The binder covers a sheet surface on an ACT domain-containing protein from Euryarchaeota, where exposed phenylalanines and a leucine form a greasy patch among serines and charged side chains. It is a 73-residue minibinder with three helices, and the first two lie against that surface. The structures and binding effects below may be plausible, but all are computed and none is measured.

Target sequence: MVEQISVFIDNRPGRLAELCNIIGKNGIDIRALQLVEAGEFGLVRMITDNNEKATTLLKGAGMSFRKGEVLGVLMEDKPGSMGLIASLLSEASINIEYAYAFITKIEKKAILILKVSDLKKSIEVLKSNGISILENI

Starting binder sequence: SKEDVMYRILRRQFDVAMDEFGDGLSEQELIDFFAELVKEAREVVDTAPEEEFEAKMEAIAARLFQKLKEAHQ

Structure prediction before any mutation:
């Protein structure tokens, strides 16, 4: 499983850049990022190489955040790969609350990040179908 | 400004929700709560005197948060 940080930002210019600069200026690598925009505010979902240091910096900067656990899945970077994973979870009656994906440096591989309704069951289902679960990205 | 008040209250409500629910509140539930809070805030921003706006926002936030708590019992 992978730890994700969700950071509250207001909907004003420069807030995402400010967040990313705080993290990057302190030598922390942002491995994945997704902005969820909701009108007057946004949530920045991110995964870093040092979440402990990142959250300490965010707290010191007076920023609000939550930690959560998400599922990191290594999949083939080809048509139908995401659909296969979604179908396996659906057949097990597991809801996907949200997902985002990105391409890796590993040839023909992509990483899918999943927030699921049943984490333990999701891991069992995916592993039993030969799907690689990542411990970190 | 009224926008500054709104953002401060939204941010505070984020922290309050994290303290109350921790992992028990889904991210979608959090987003939905804030969307409703912003919707009601917008209905008041044009009509409330500036000196009353913070109190009205606090009342909206308290009522909506109580509903969220009741939905989780």
């Amino acid at each position: 499983m992978v730890e994700q940080i969700s950071v509250f930002i207001d909907n004003r210019p420069g807030r995402l850049a400010e967040l990313c600069n705080i993290i990057g200026k302190n030598g922390i690598d942002i491995r994945a990022l997704q902005l969820v925009e909701a009108g007057e505010f946004g949530l920045v979902r991110m995964i870093t190489d040092n979440n402990e240091k990142a959250t300490t910096l965010l707290k010191g900067a007076g920023m609000s955040f939550r930690k959560g656990e998400v599922l990191g899945v290594l999949m083939e970077d080809k048509p139908g790969s995401m659909g296969l994973i979604a179908s396996l979870l659906s057949e097990a009656s597991i809801n996907i609350e949200y997902a985002y994906a990105f391409i890796t440096k590993i040839e023909k591989k992509a990483i899918l990040i999943l927030k699921v309704s049943d984490l333990k069951k999701s891991i069992e289902v995916l592993k039993s179908n030969g799907i690689s679960i990542l411990e970190n990205i | 400004s009224k926008e500054d008040v709104m953002y401060r209250i939204l941010r505070r409500q984020f922290d309050v929700a994290m303290d109350e629910f921790g992992d028990g509140l889904s991210e979608q539930e959090l987003i939905d709560f804030f969307a409703e809070l912003v919707k009601e805030a917008r209905e008041v921003v044009d009509t409330a005197p500036e000196e009353e706006f913070e109190a009205k926002m606090e009342a909206i936030a308290a009522r909506l948060f109580q509903k969220l708590k009741e939905a989780h019992q």

Each candidate makes one swap in the parent sequence, meaning the best binder so far, and is compared with that parent.

## Candidate 1: M18G

Met18, in the binder's first helix, rests against target Arg66. In the prediction, the M18G change seems to do nothing. Glycine makes no lasting target contact, so the methionine apparently contributes little, and the parent stays as it is.

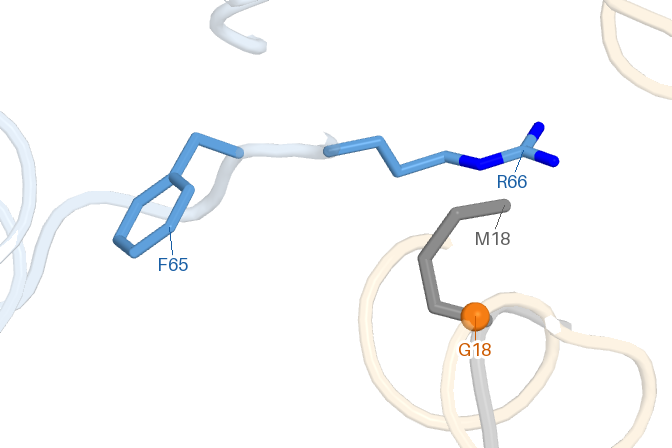
M18G, with the old side chain in gray, the new residue in orange, and target Phe65 and Arg66 in blue. Only one of the repeated predictions is pictured each time, with dashes for its possible hydrogen bonds; only those that persist from model to model count as bonds in the text.

## Candidate 2: Y7R

Binder Tyr7, also in the first helix, lies against target Asp10, Arg12 and Glu40 and hydrogen-bonds to Glu40. Variant Y7R, modelled against the target, shows no real change in affinity and is not kept. The arginine forms a salt bridge with target Glu18 but sits near the positive Arg12 and Arg15, while binder Asp4 loses its bridge to Arg12. These effects may cancel.

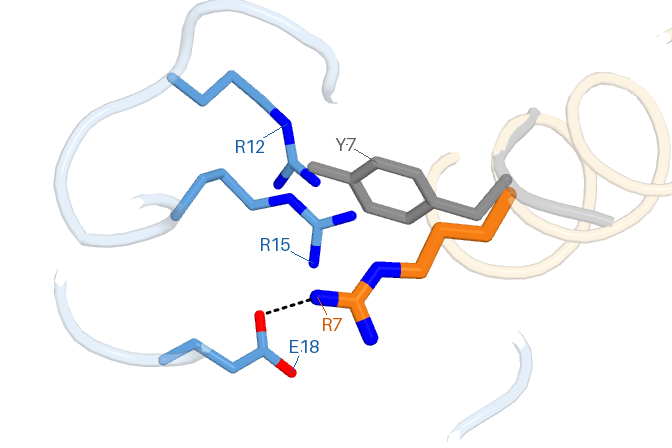
Y7R near target Arg12, Arg15 and Glu18, with the old binder laid onto the new pose.

## Candidate 3: R11E

Arg11, in the binder's first helix, leans on target Phe8 and hydrogen-bonds to the backbone of Gly62. R11E gives a worse predicted binder and is dropped. Its pose is too uncertain to read contacts from, but glutamate cannot donate that hydrogen bond, which may be part of the cost.

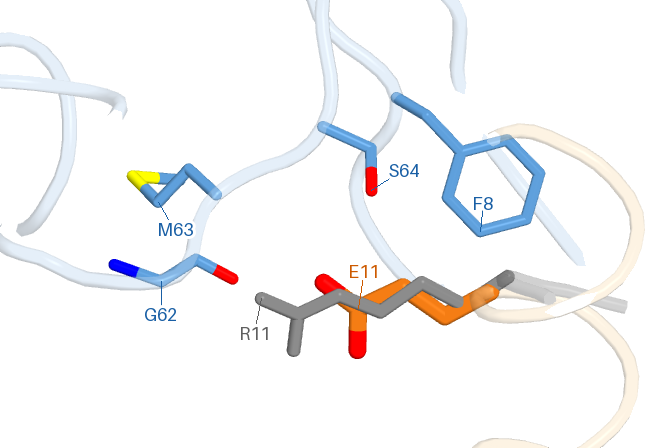
R11E with target Phe8, Gly62, Met63 and Ser64.

## Candidate 4: Y7N

A small amide replaces the binder tyrosine that contacts target Asp10, Arg12 and Glu40. With Y7N, predicted binding stays put, and so does the parent. Asn7 only grazes target Arg12. Several other contacts rearrange, with binder Glu3 taking over from Asp4 as the partner of Arg12, so gains may offset losses.

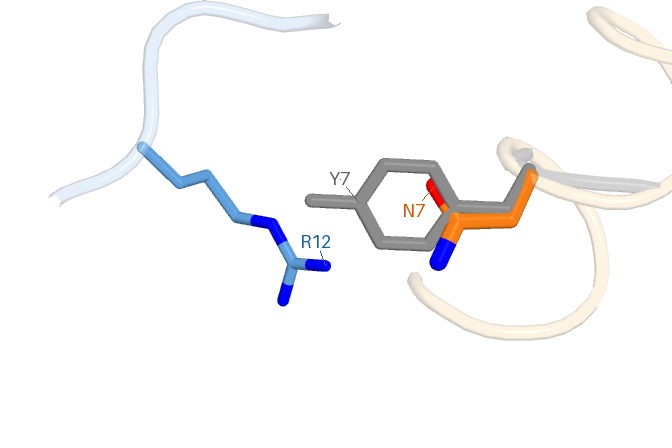
Y7N beside target Arg12, with the old binder superimposed on the new pose.

## Candidate 5: M57Q

Met57 sits in the binder's third helix and has no persistent contact with the target. Once M57Q is in the sequence, affinity is expected to be unchanged. Glutamine does not engage the target either, which probably explains the result, and Met57 stays.

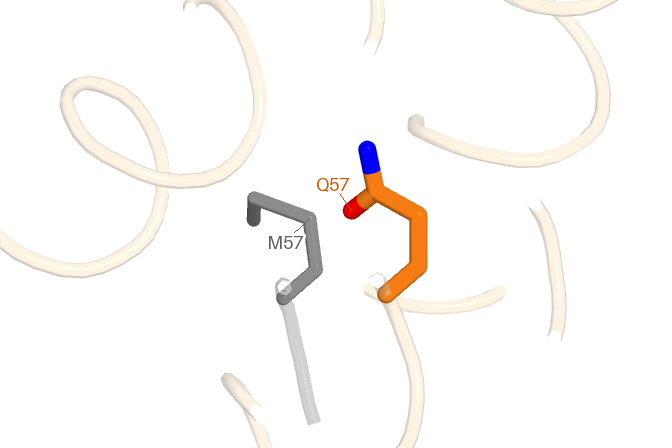
M57Q, with no target residue close enough to draw.

## Candidate 6: R11K

This swap keeps the positive charge of binder Arg11, which touches target Phe8 and the Gly62 backbone. The R11K variant is predicted to bind more strongly than the parent sequence. Lysine preserves both contacts and adds a hydrogen bond to target Ser64, while binder Tyr7 shifts its packing from target Arg12 to Phe8. A compact amine may fit this loop better than arginine's broad guanidinium group. R11K is carried forward.

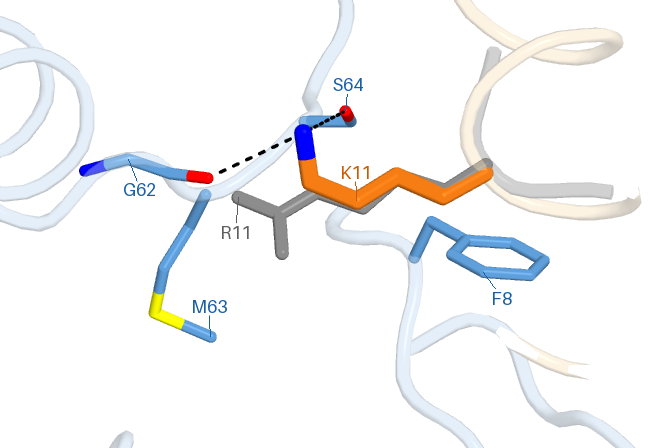
R11K with target Phe8, Gly62, Met63 and Ser64.

## Candidate 7: D15N

Asp15, one turn along the binder helix from Lys11, hydrogen-bonds to target Ser64. The D15N change seems to hurt predicted binding badly, so Asp15 stays. No reliable pose emerges to show why. Since the two side chains are nearly the same size, the charge may matter, either for accepting a strong hydrogen bond or for holding Lys11 in place.

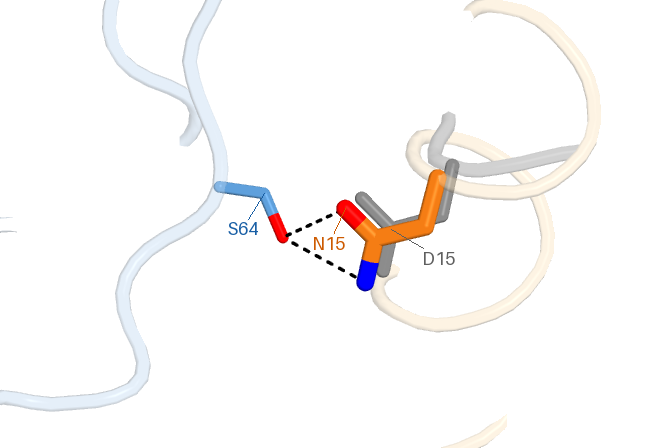
D15N beside target Ser64.

## Candidate 8: F34L

Phe34, in the binder's second helix, sits against target Phe41. Variant F34L, evaluated against the target, shows a large gain in predicted affinity. Leucine reaches both Phe8 and Phe41 on the target, and binder Val38 now meets Phe41 too, although the backbone of binder Gly22 loses its hydrogen bond to target Arg66. The smaller, branched side chain probably lets the helix settle more snugly onto the aromatic patch. F34L joins R11K in the parent sequence.

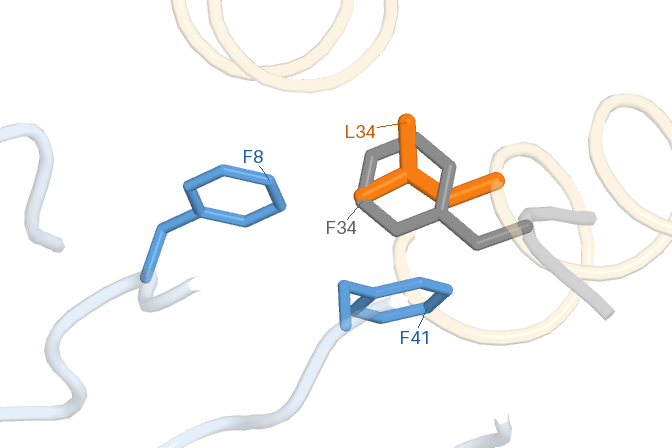
F34L with target Phe8 and Phe41.

## Candidate 9: A35V

The next binder residue, Ala35, just brushes target Phe41. A35V brings no appreciable change in computed binding. Valine does make fuller contact with Phe41, but extra packing here apparently adds little, and the swap is left out.

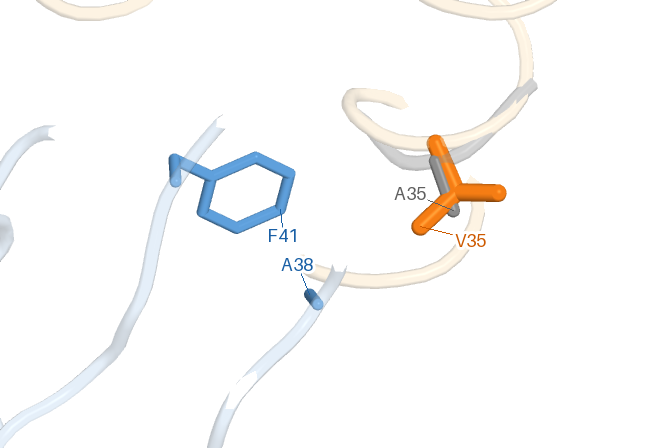
A35V with target Ala38 and Phe41.

## Candidate 10: M18V

A short, branched side chain replaces binder Met18, which lies along target Arg66. With M18V, predicted binding goes up. Valine keeps that contact, and the backbone hydrogen bond from binder Gly22 to Arg66 returns. Glycine makes no difference in the earlier parent, so shrinking the residue is probably not enough; valine may support Arg66 with less floppiness than methionine. The parent sequence becomes R11K/M18V/F34L.

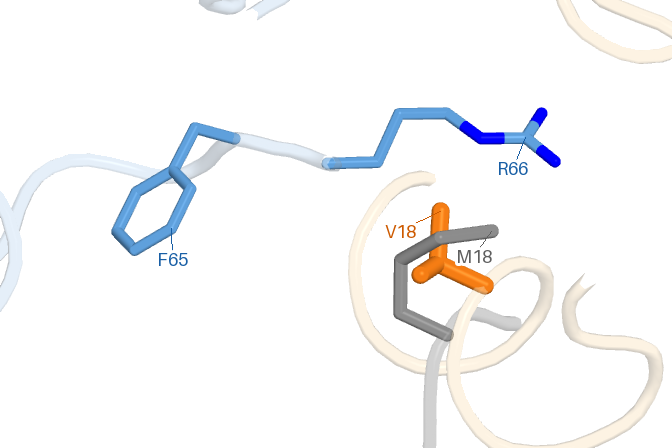
M18V with target Phe65 and Arg66.

## Candidate 11: F53V

Phe53 belongs to the binder's third helix and makes no sustained target contact. With F53V in the sequence, affinity is expected to stay about level. Valine is also clear of the target. Binder Met6 and Arg42 stop packing against target Glu40, apparently at little cost, and the parent keeps Phe53.

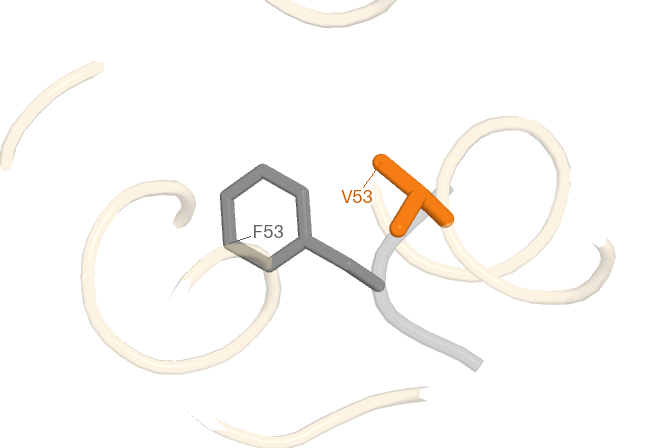
F53V, with no target residue near enough to show.

## Candidate 12: A71R

Ala71, near the end of the binder's third helix, has no regular partner on the target. The A71R variant is predicted to bind about as strongly as the parent sequence and is not adopted. Arginine finds no partner either, so its charge is probably too remote to matter.

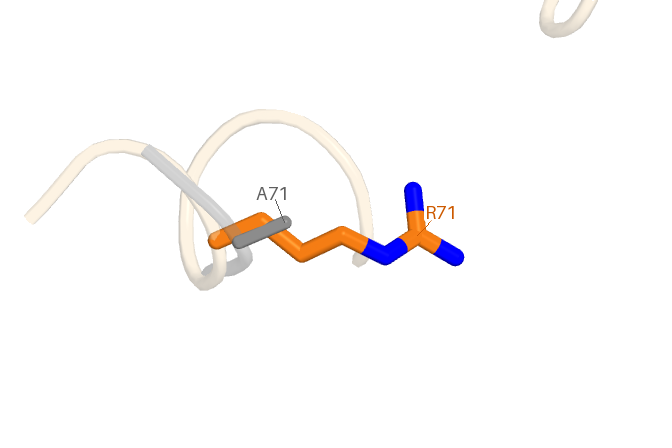
A71R, with no target residue within drawing range.

## Candidate 13: Y7A

Here binder Tyr7, with its contacts to target Asp10, Arg12 and Glu40, is cut back to a methyl group. The Y7A change seems to leave predicted binding where it is. Alanine retains only the Asp10 contact, suggesting that the ring and its hydrogen bond offer little net benefit. The parent is unchanged.

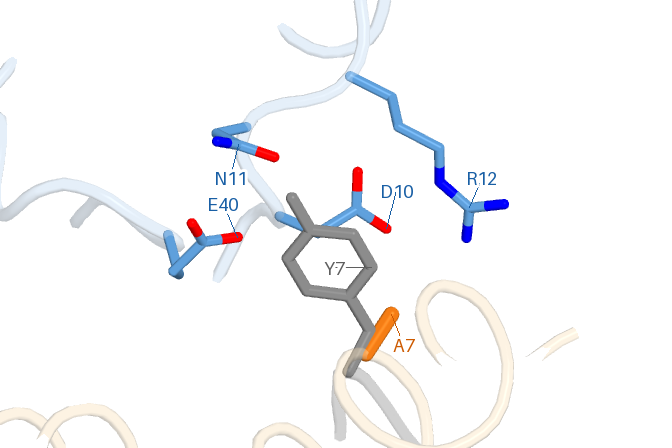
Y7A with target Asp10, Asn11, Arg12 and Glu40.

## Candidate 14: K11W

Binder Lys11 lies against target Phe8, Met63 and Ser64, hydrogen-bonding to Ser64 and the Gly62 backbone. Variant K11W, modelled against the target, suffers a large loss in affinity. Tryptophan instead contacts target Phe8, Ile9 and Phe41 and hydrogen-bonds to Asp10. Neighboring contacts shift too, with binder Leu10 leaving target Phe8 and binder Phe14 leaving target Leu43. The bulky ring probably disturbs this packing while giving up the loop that both lysine and arginine reach. Lys11 stays.

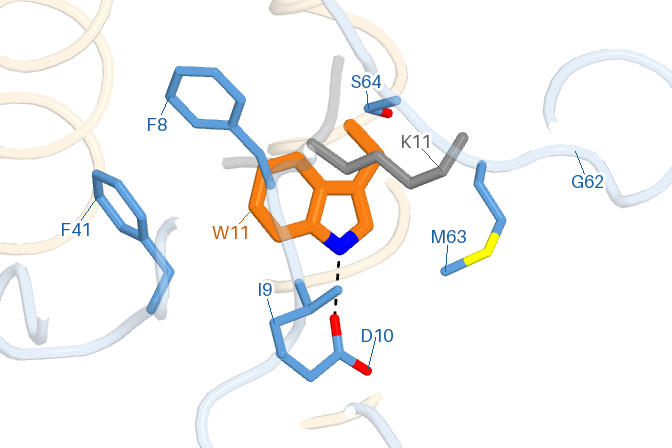
K11W with target Phe8, Ile9, Asp10, Phe41 and Gly62 through Ser64.

## Candidate 15: Y7G

This swap removes the whole binder side chain that meets target Asp10, Arg12 and Glu40. Y7G makes essentially no difference to predicted binding and is not kept. Glycine only skims target Phe8 and Asp10. With arginine, asparagine and alanine also tolerated, the simplest reading is that position 7 carries little of the interface.

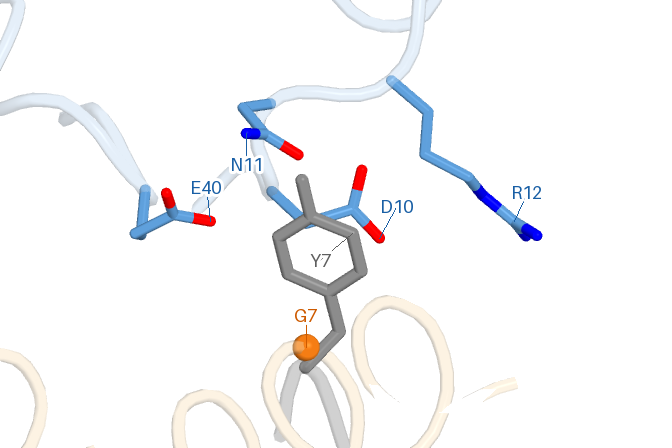
Y7G with target Asp10, Asn11, Arg12 and Glu40.

## Candidate 16: V38K

Val38, in the binder's second helix, nestles against target Glu40 and Phe41. With V38K, predicted binding goes down sharply, and the swap is dropped. Lysine touches Glu40 without forming a salt bridge and loses Phe41, while binder Met6 comes off Glu40. A long, charged side chain seems a poor substitute for compact hydrophobic contact with the ring.

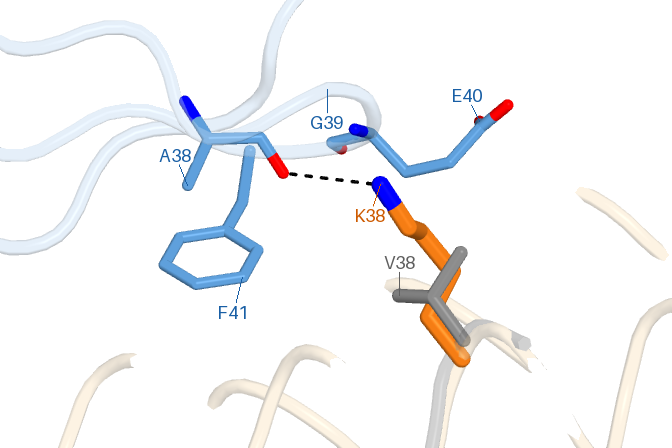
V38K with target Ala38, Gly39, Glu40 and Phe41.

## Candidate 17: V38R

Arginine now replaces the same binder valine beside target Glu40 and Phe41. Once V38R is in the sequence, affinity is expected to be lower. Arginine forms a salt bridge with Glu40, which may explain why it costs less than lysine. However, it also loses Phe41, and binder Met6 again leaves Glu40. The parent keeps Val38.

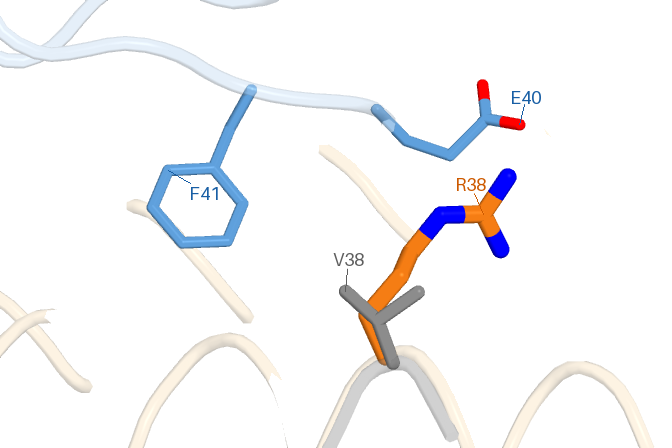
V38R with target Glu40 and Phe41.

## Candidate 18: F14V

Phe14, in the binder's first helix, spans target Phe8, Leu43, Ser64 and Phe65. The F14V variant is predicted to bind far less strongly than the parent sequence. Valine reaches only Phe8 and Ser64. Binder Lys11 also stops packing against Ser64, and binder Val18 and Gly22 both lose target Arg66. The large ring probably fills the middle of the interface and positions its neighbors, so Phe14 stays.

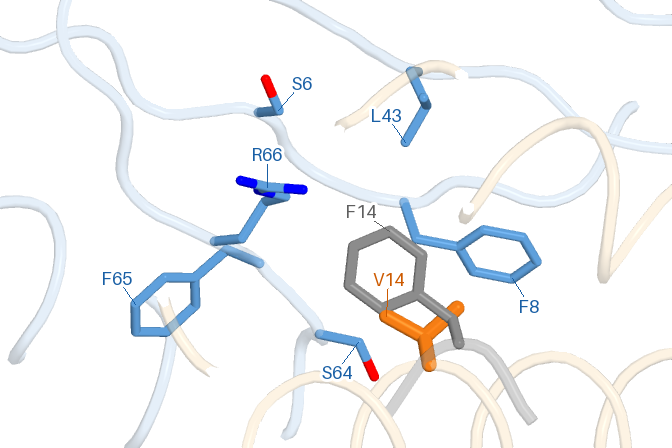
F14V with target Ser6, Phe8, Leu43, Ser64, Phe65 and Arg66.

## What this target wants

The best design overall is R11K/M18V/F34L, which is predicted to bind far better than the start and has a confidently modelled interface.

Final binder sequence: SKEDVMYRILKRQFDVAVDEFGDGLSEQELIDFLAELVKEAREVVDTAPEEEFEAKMEAIAARLFQKLKEAHQ

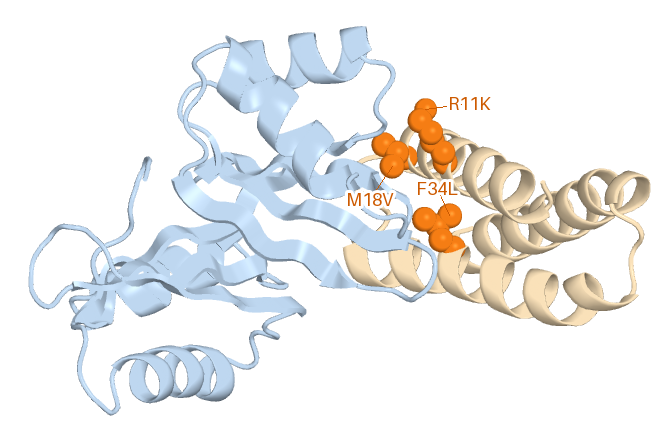
The final complex, with the target in pale blue, the binder in pale orange, and side chains that differ from the start as orange spheres.

The predictions favor well-fitted hydrophobic side chains over target Phe8, Phe41, Leu43 and Phe65. On the binder, that means a large ring at position 14, leucine in preference to phenylalanine at 34, and a compact nonpolar residue such as valine at 38.

Beside this core, they favor binder Lys11 donating hydrogen bonds to target Gly62 and Ser64, binder Asp15 accepting one from Ser64, and binder Val18 against target Arg66. Salt bridges from binder Glu27 to target Arg45 and from binder Arg42 to target Glu40 appear in both the starting and final models, though no swap tests them directly. Binder position 7 tolerates every replacement tried despite its visible contacts, and the third-helix swaps make little predicted difference.

The changes the predictions disfavor are shrinking Phe14 to valine, neutralizing Asp15, putting an acid or a bulky aromatic at 11, and trading the hydrophobic contact at 38 for a long, positive side chain, even with a target glutamate next door.